The starting design is a 113-residue nanobody directed at a phospholipase from Actinomycetota. It sits against a patch of strands and loops rich in acidic side chains, and makes most of its contacts through its first two binding loops, CDR1 and CDR2.

Target sequence: MTPNHHHSTVARPEHVMLDLGPGVGALVLHTGADLHGVEIEISPAGSDAERSHKQVHERPVAGRPLYGAVFDRLPAGEYTLWLDDRPLRRKVAVAGAAVTDISIKEAQQ

Starting nanobody: QVQLQESGGGLVQAGGSLRLSCAASGNTFSKKNMGWYRQAPGKEREFVAAISSYGSTSYADSVKGRFTISRDNAKNTVYLQMNSLKPEDTAVYYCASGGGRYWGQGTQVTVSS

Modelled complex:
Amino acid sequence: MTPNHHHSTVARPEHVMLDLGPGVGALVLHTGADLHGVEIEISPAGSDAERSHKQVHERPVAGRPLYGAVFDRLPAGEYTLWLDDRPLRRKVAVAGAAVTDISIKEAQQ
Amino acid sequence: QVQLQESGGGLVQAGGSLRLSCAASGNTFSKKNMGWYRQAPGKEREFVAAISSYGSTSYADSVKGRFTISRDNAKNTVYLQMNSLKPEDTAVYYCASGGGRYWGQGTQVTVSS
Repeated sequence: MTPNHHHSTVARPEHVMLDLGPGVGALVLHTGADLHGVEIEISPAGSDAERSHKQVHERPVAGRPLYGAVFDRLPAGEYTLWLDDRPLRRKVAVAGAAVTDISIKEAQQ
Repeated sequence: QVQLQESGGGLVQAGGSLRLSCAASGNTFSKKNMGWYRQAPGKEREFVAAISSYGSTSYADSVKGRFTISRDNAKNTVYLQMNSLKPEDTAVYYCASGGGRYWGQGTQVTVSS
């Protein structure tokens, strides 16, 4: 008998399913077309060298392309987003069982 | 702070191949996302291909299966292998860094029928 896996799934306009749980959230970084194909890195606050990465993908929604990088299964906490080894935004809060949406305009200074 | 120089353009018959090179100056090339864009006469500049510092690639739909982007971090160089060229590929090709923040001067590719 295969055990059932419990998860919260969230339907997104960009046609992705996000797997959430207690103390585990997701982050969706929205960008313009200028970052298509670019790798964005993420690190926990206070640990700049501890990086993982996701590529900005083009996803059609209602006949329009949307651009973004999706970081799922993130432990709840604060994070730094990076582009080309420069911080895009620090102190990005990710809550458990929730999706955080960040726009590139809000993440850049 | 980044200087980019494209080379390898030229005139080629439809169905032919060209390989473009982009030499990059500056430090930390291995940590940078690199890409190719093109601009045809009378048209806006368009995305062609990108390669990340991790080697992940992305392509415009119009070039998928025909073009291959690659990088050699030891040589600070990005390449675009262009196969099965079509007249509609005629354009100035630009190497770019930082998601299009820094650009080279471009190299002309002309595909004749």

Residues are numbered sequentially along each chain, not by an antibody scheme. In CDR1, Lys31 forms a salt bridge with target Asp85, Lys32 rests against target Asp84, and Asn33 hydrogen-bonds to both Asp84 and the backbone of target Glu39. In CDR2, Ala50 lies against target Gly37, while Ser52, Tyr54 and Ser56 gather around target Glu39. Framework residue Phe47 meets target His36, and Arg101 of CDR3 lies close to another positive charge, target Arg86.

All structures and binding outcomes described here are computational estimates, and none has been measured.

## Trial 1: Tyr54Phe

Judged against the starting design, Tyr54Phe in CDR2 confers diminished predicted binding. The tyrosine lies against target Glu39, Glu41 and His53 and hydrogen-bonds to Glu41. Phenylalanine keeps the ring but lacks the hydroxyl, and the variant cannot be placed reliably on the target. A polar group probably matters beside these carboxylates.

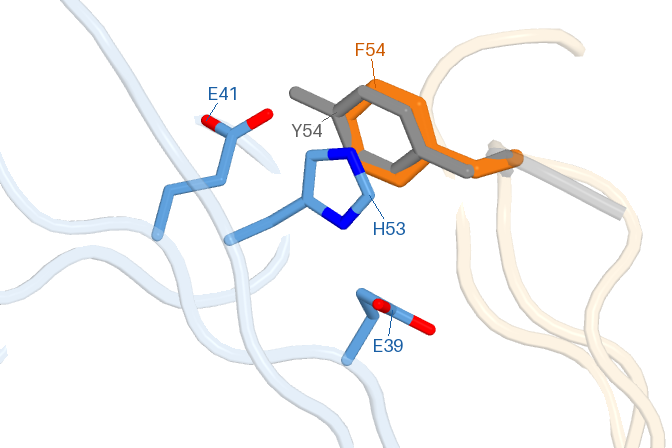
Tyr54Phe is shown with the old side chain in gray, the new one in orange, and target Glu39, Glu41 and His53 in blue. Dashes in these pictures mark polar contacts in a single prediction; the text follows the consensus of the predictions, so the two can differ.

## Trial 2: Asn33His

With Asn33His in CDR1, predicted affinity is compromised. Asn33 touches target Val38 and links a strand of the target to a loop through its hydrogen bonds to the Glu39 backbone and Asp84. The variant has no dependable binding pose. Histidine can also donate and accept hydrogen bonds, but its larger ring presumably cannot reproduce the geometry of the amide.

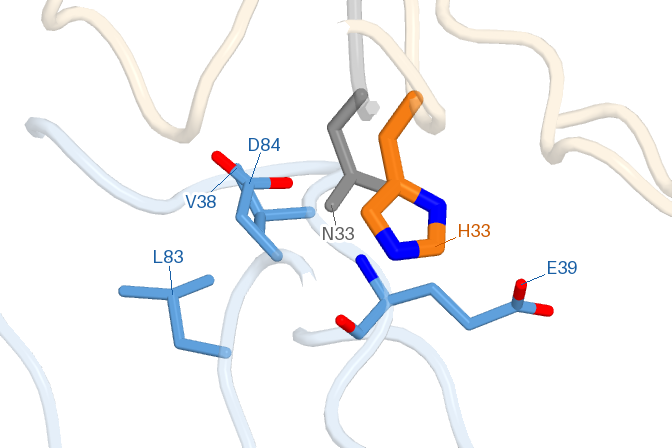
Asn33His is shown with target Val38, Glu39, Leu83 and Asp84.

## Trial 3: Asn33Leu

The nanobody containing Asn33Leu is predicted to bind more loosely than the starting design, and its position on the target is uncertain. Leucine is close to asparagine in size and branching, but its side chain offers no hydrogen bond to target Glu39 or Asp84. This suggests that shape alone is insufficient at this CDR1 position.

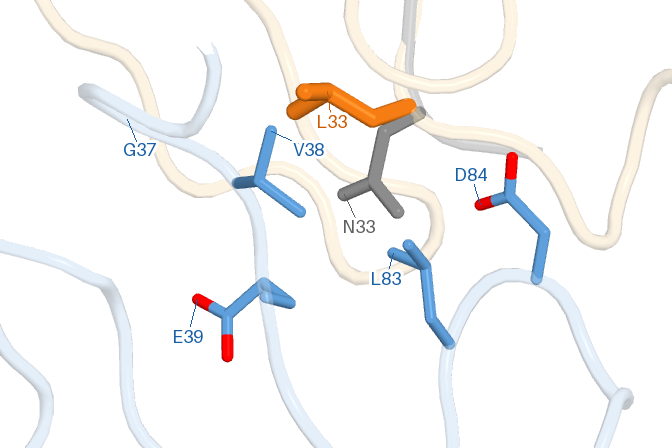
Asn33Leu is laid onto the earlier pose beside target Gly37, Val38, Glu39, Leu83 and Asp84.

## Trial 4: Ala50His

Adding Ala50His to CDR2 is expected to make binding weaker. The alanine methyl group rests on target Gly37, where the absence of a side chain lets the two proteins approach closely. No convincing complex emerges with histidine, most likely because the ring needs more room than this spot allows.

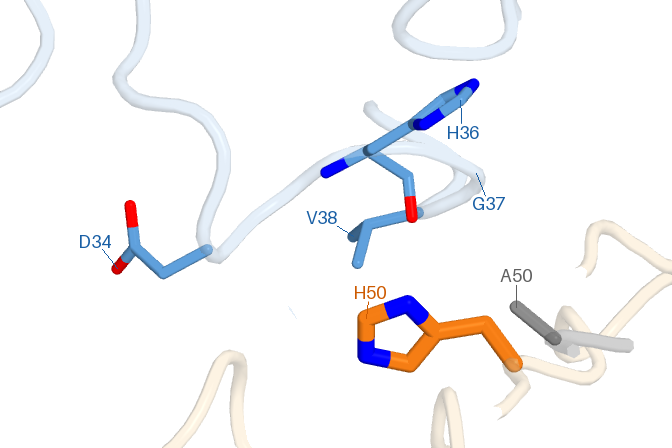
Ala50His is shown with target Asp34, His36, Gly37 and Val38.

## Trial 5: Asn33Tyr

Relative to the starting design, Asn33Tyr diminishes computed binding. The variant settles into no reliable pose, so its contacts are unknown. A tyrosine hydroxyl lies much farther from the backbone than an asparagine amide and would probably overshoot the target's Glu39 backbone and Asp84. The starting design remains the best design so far.

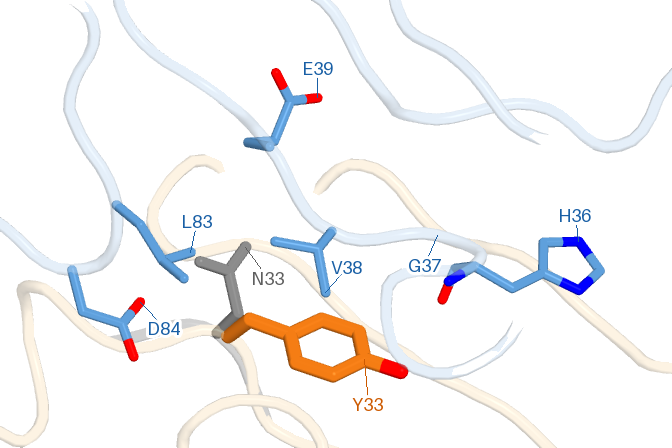
Asn33Tyr is superimposed on the earlier pose among target residues including Val38, Glu39 and Asp84.

## Trial 6: Tyr54His

With Tyr54His, predicted affinity is improved. Histidine keeps the packing against target Glu39, Glu41 and His53 and the hydrogen bond to Glu41, and adds a hydrogen bond to Glu39. Nearby in CDR2, Ser52 also gains a hydrogen bond to target Glu39.

Unlike phenylalanine, histidine carries polar atoms within its ring. A compact ring able to donate hydrogen bonds appears to suit this acidic strand better than either larger aromatic side chain. The mutation is carried forward.

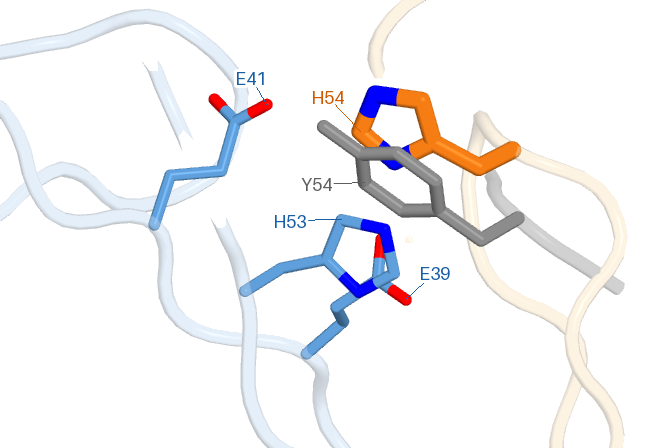
Tyr54His is shown with target Glu39, Glu41 and His53.

## Trial 7: Asn33Tyr with His54 in place

The sequence containing Asn33Tyr is now predicted to bind far more loosely than the best design so far. In that design, Asn33 packs against target Val38 and Glu39 and retains its hydrogen bonds to the Glu39 backbone and Asp84. Tyrosine again leaves the pose unresolved, so the change in CDR2 does not seem to make this CDR1 position any more tolerant.

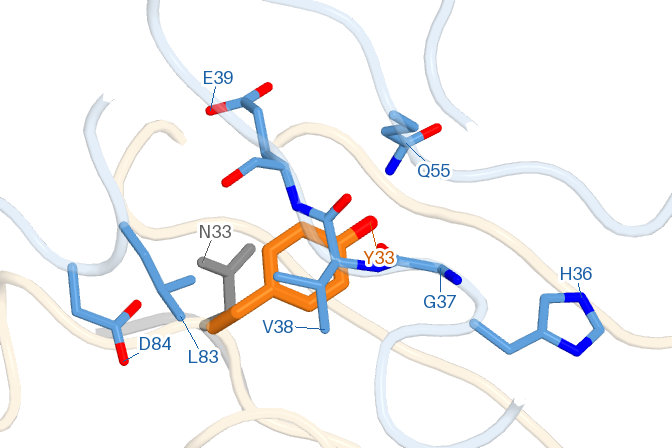
Asn33Tyr is laid onto the earlier pose among target residues including Val38, Glu39, Gln55 and Asp84.

## Trial 8: Asn33Arg

Introducing Asn33Arg is expected to make binding much weaker. A positive charge might seem a natural partner for target Glu39 and Asp84, yet the variant cannot be positioned with confidence. Asparagine makes short, directional hydrogen bonds here, including to the target's backbone, and the long arginine side chain probably cannot fit the same space.

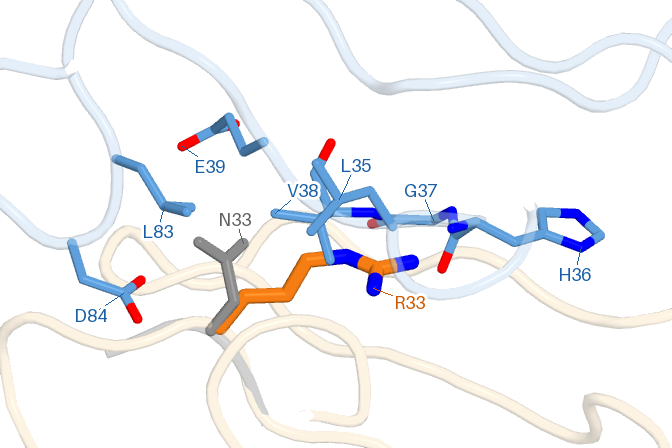
Asn33Arg is overlaid on the earlier pose with target Leu35 through Glu39, Leu83 and Asp84.

## Trial 9: Thr57Gln

Judged against the best design so far, Thr57Gln in CDR2 confers essentially no change in predicted binding. Threonine only grazes target Gln55, and the longer glutamine does no more. The side chain appears to contribute little in either form, and Thr57 stays.

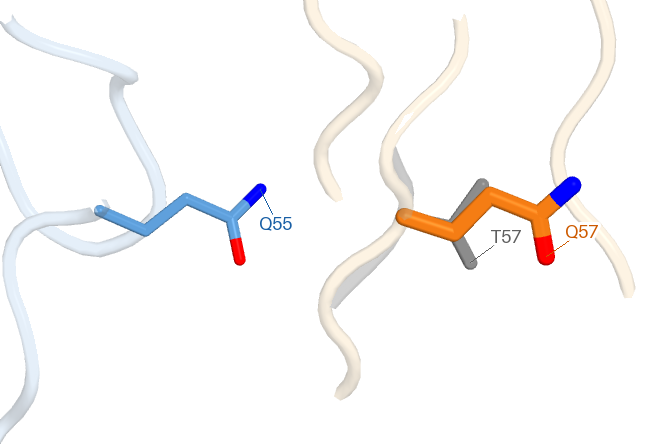
Thr57Gln is shown beside target Gln55.

## Trial 10: Ser58Ala

Computed affinity is improved by Ser58Ala in CDR2. Both serine and alanine make only marginal contact with target Gly37 and Gln55, so the contacts do not explain the gain. One possibility is that removing a hydroxyl with no partner on the target makes it easier to shed water at the rim of the interface. Ala58 is carried forward alongside His54.

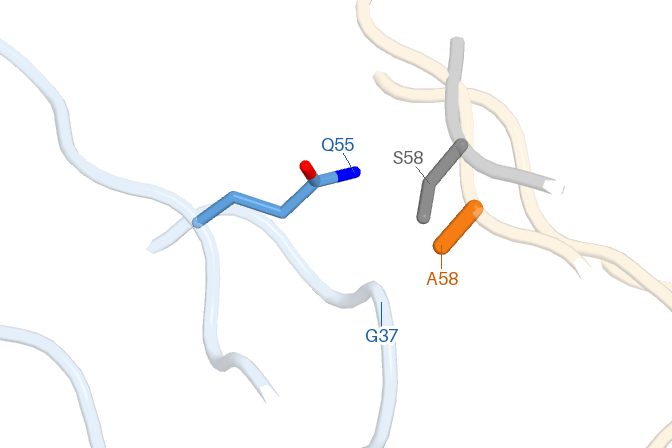
Ser58Ala is shown with target Gly37 and Gln55.

## Trial 11: Lys31Arg

The nanobody containing Lys31Arg in CDR1 is predicted to bind about as tightly as the best design so far. Arginine preserves the salt bridge to target Asp85 and also packs against that residue, to no evident benefit. The shared positive charge is probably what counts, and Lys31 is retained.

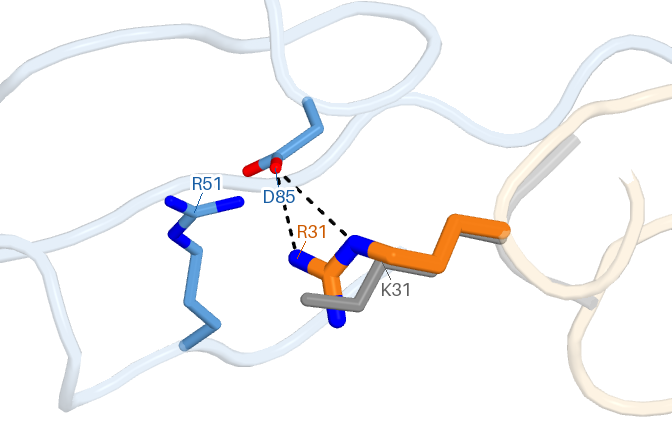
Lys31Arg is shown with target Arg51 and Asp85.

## Trial 12: Ala50Ser

Adding Ala50Ser is expected to weaken binding. Serine maintains the contact with target Gly37 and even forms a hydrogen bond to its backbone. A hydroxyl must give up water to enter a close interface, however, and the new bond may not repay that cost. Together with Ala50His, this points to a preference for a side chain that is both small and nonpolar.

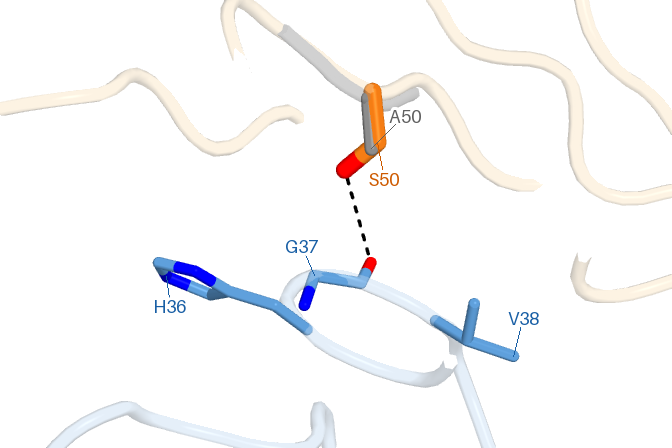
Ala50Ser is shown with target His36, Gly37 and Val38.

## Trial 13: His54Gly

Compared with the best design so far, His54Gly greatly diminishes modelled binding. In that design, His54 hydrogen-bonds to target Glu39 and lies against both Glu39 and His53. Glycine has no side chain to make these contacts and may also loosen CDR2. Either effect could account for the lack of a well-defined complex.

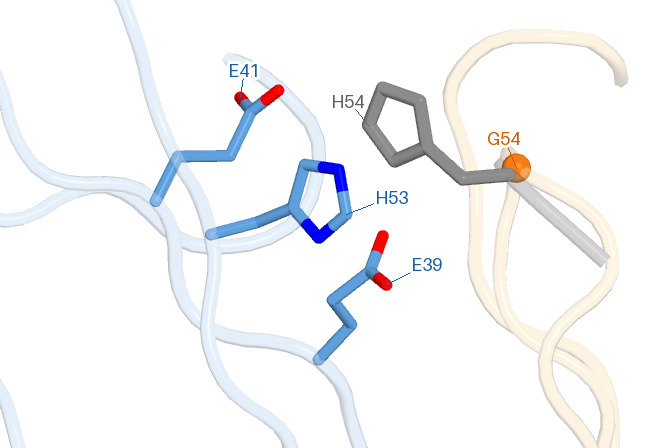
His54Gly is laid onto the earlier pose beside target Glu39, Glu41 and His53.

## Trial 14: Tyr102His

With Tyr102His in CDR3, predicted affinity is improved. Neither side chain makes a consistent contact with the target, but their neighbours change. Binder Gly100 gains a backbone-to-backbone hydrogen bond with target Asp34, and binder Arg101 no longer sits near the like charge of target Arg86.

The benefit therefore seems indirect, with histidine allowing CDR3 to lie more favorably against the target. His102 is carried forward with His54 and Ala58.

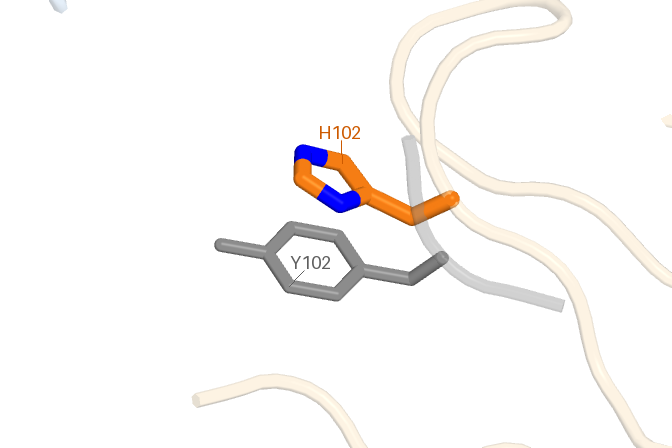
Tyr102His is shown with no target residue close enough to be drawn.

## Trial 15: Asn33Ile

The sequence containing Asn33Ile is predicted to bind far more loosely than the best design so far, and it yields no trustworthy pose. Like leucine, isoleucine lacks the amide with which Asn33 engages the target around Glu39 and Asp84. Its branch next to the backbone may also crowd target Val38.

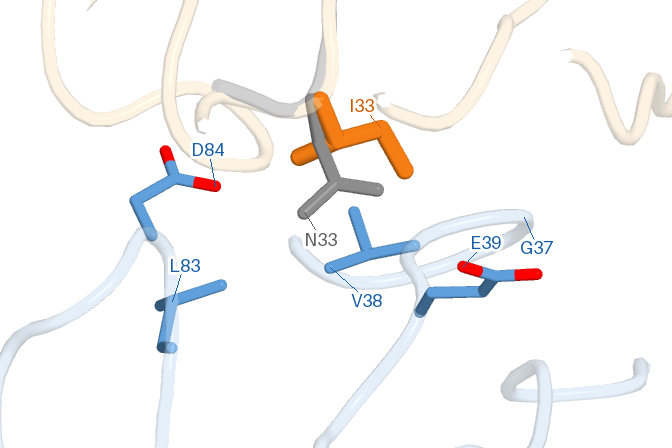
Asn33Ile is superimposed on the earlier pose with target Gly37, Val38, Glu39, Leu83 and Asp84.

## Trial 16: Arg101Glu

Placing Arg101Glu in CDR3 is expected to make binding much weaker. In the best design so far, Arg101 forms a salt bridge with target Asp34 and lies against target Leu35, Leu83 and Ala107. The glutamate variant has no reliable placement. Reversing the charge presumably turns attraction to Asp34 into repulsion, while the shorter side chain offers less surface for packing.

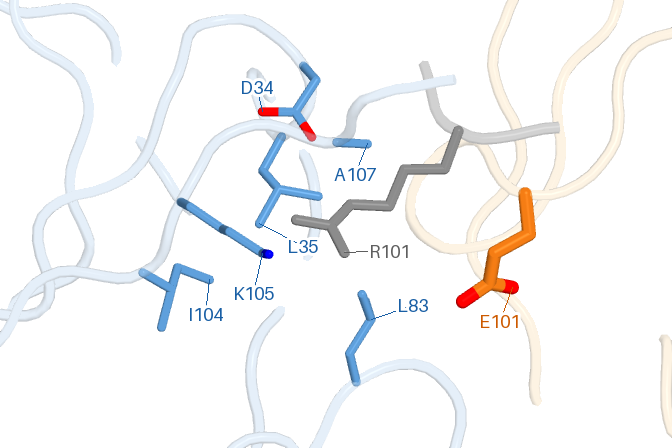
Arg101Glu is overlaid on the earlier pose among target residues including Asp34, Leu35, Leu83 and Ala107.

## Trial 17: Gly100Asp

Judged against the best design so far, Gly100Asp in CDR3 sharply diminishes predicted binding. Gly100 comes close enough to target Asp34 for their backbones to hydrogen-bond, whereas the variant's binding mode is uncertain. Aspartate would bring bulk and negative charge next to a target carboxylate, and it may also disfavor a loop shape that glycine permits.

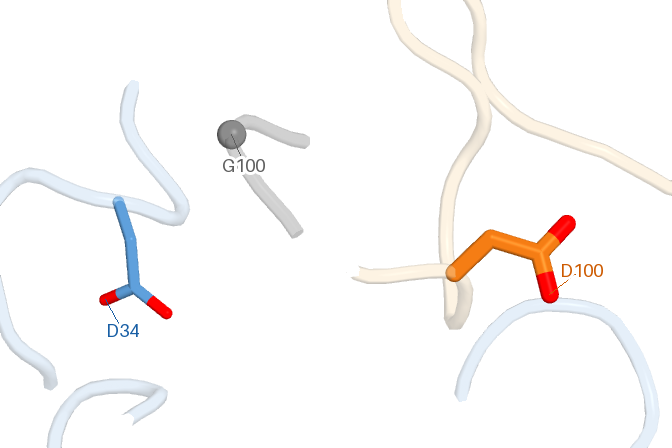
Gly100Asp is laid onto the earlier pose beside target Asp34.

## Trial 18: Arg101Leu

With Arg101Leu, computed affinity is compromised. Leucine touches target Gln109, giving up the arginine's salt bridge to Asp34 and its packing against Leu35, Leu83 and Ala107. The backbone hydrogen bond between binder Gly100 and target Asp34 also disappears. The penalty is milder than with glutamate, consistent with removing a useful charge instead of reversing it. Arg101 stays.

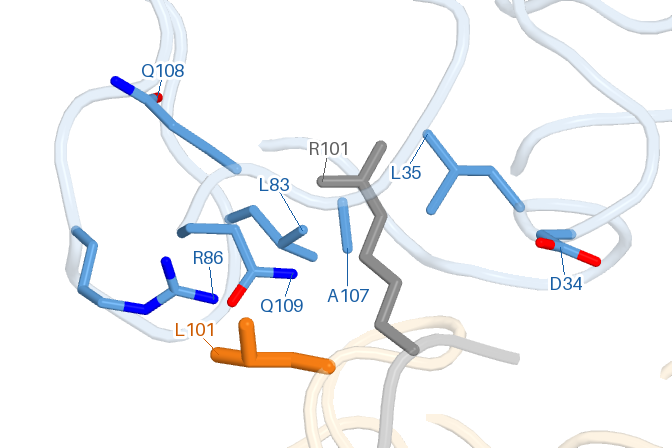
Arg101Leu is shown among target residues including Asp34, Leu35, Leu83, Ala107 and Gln109.

## The final design

The best design overall carries Tyr54His + Ser58Ala + Tyr102His. It is predicted to bind far better than the starting nanobody, although confidence in its modelled interface is only moderate.

Final sequence: QVQLQESGGGLVQAGGSLRLSCAASGNTFSKKNMGWYRQAPGKEREFVAAISSHGSTAYADSVKGRFTISRDNAKNTVYLQMNSLKPEDTAVYYCASGGGRHWGQGTQVTVSS

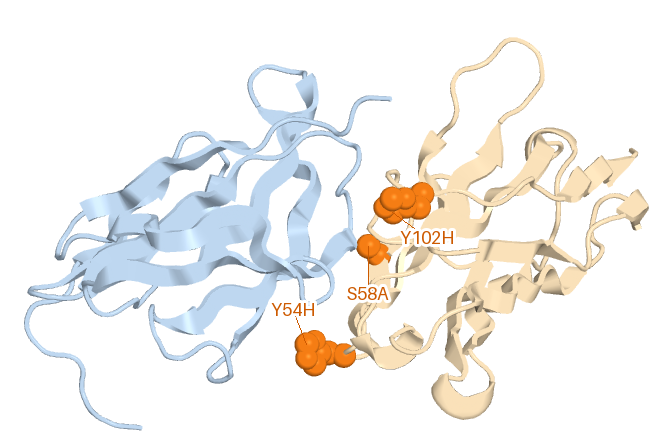
The whole final complex is shown with the target in pale blue, the nanobody in pale orange, and the side chains changed by Tyr54His + Ser58Ala + Tyr102His as orange spheres.

## What this target wants from a binder

The predictions favor compact hydrogen-bonding side chains along the target strand that carries Glu39. Binder Asn33 links that strand to target Asp84, and histidine, leucine, isoleucine, tyrosine and arginine all fare worse in its place. At binder position 54, histidine is the best residue tried, joining Ser52 and Ser56 in hydrogen-bonding to target Glu39. Opposite target Gly37, the small, nonpolar Ala50 is preferred.

Positive charge is favored where it can reach the target's acidic loops: lysine or arginine at binder position 31 for Asp85, and arginine at 101 for Asp34, with Gly100 allowing the backbones to meet. Binder Ala58 and His102 show that residues with little or no direct contact can also improve predicted binding, while position 57 accepts threonine and glutamine about equally.

The predictions argue against replacing binder Asn33, adding bulk or polarity at position 50, removing side-chain hydrogen bonding at 54, trading Arg101 for leucine, and placing acidic residues at 100 or 101 beside target Asp34.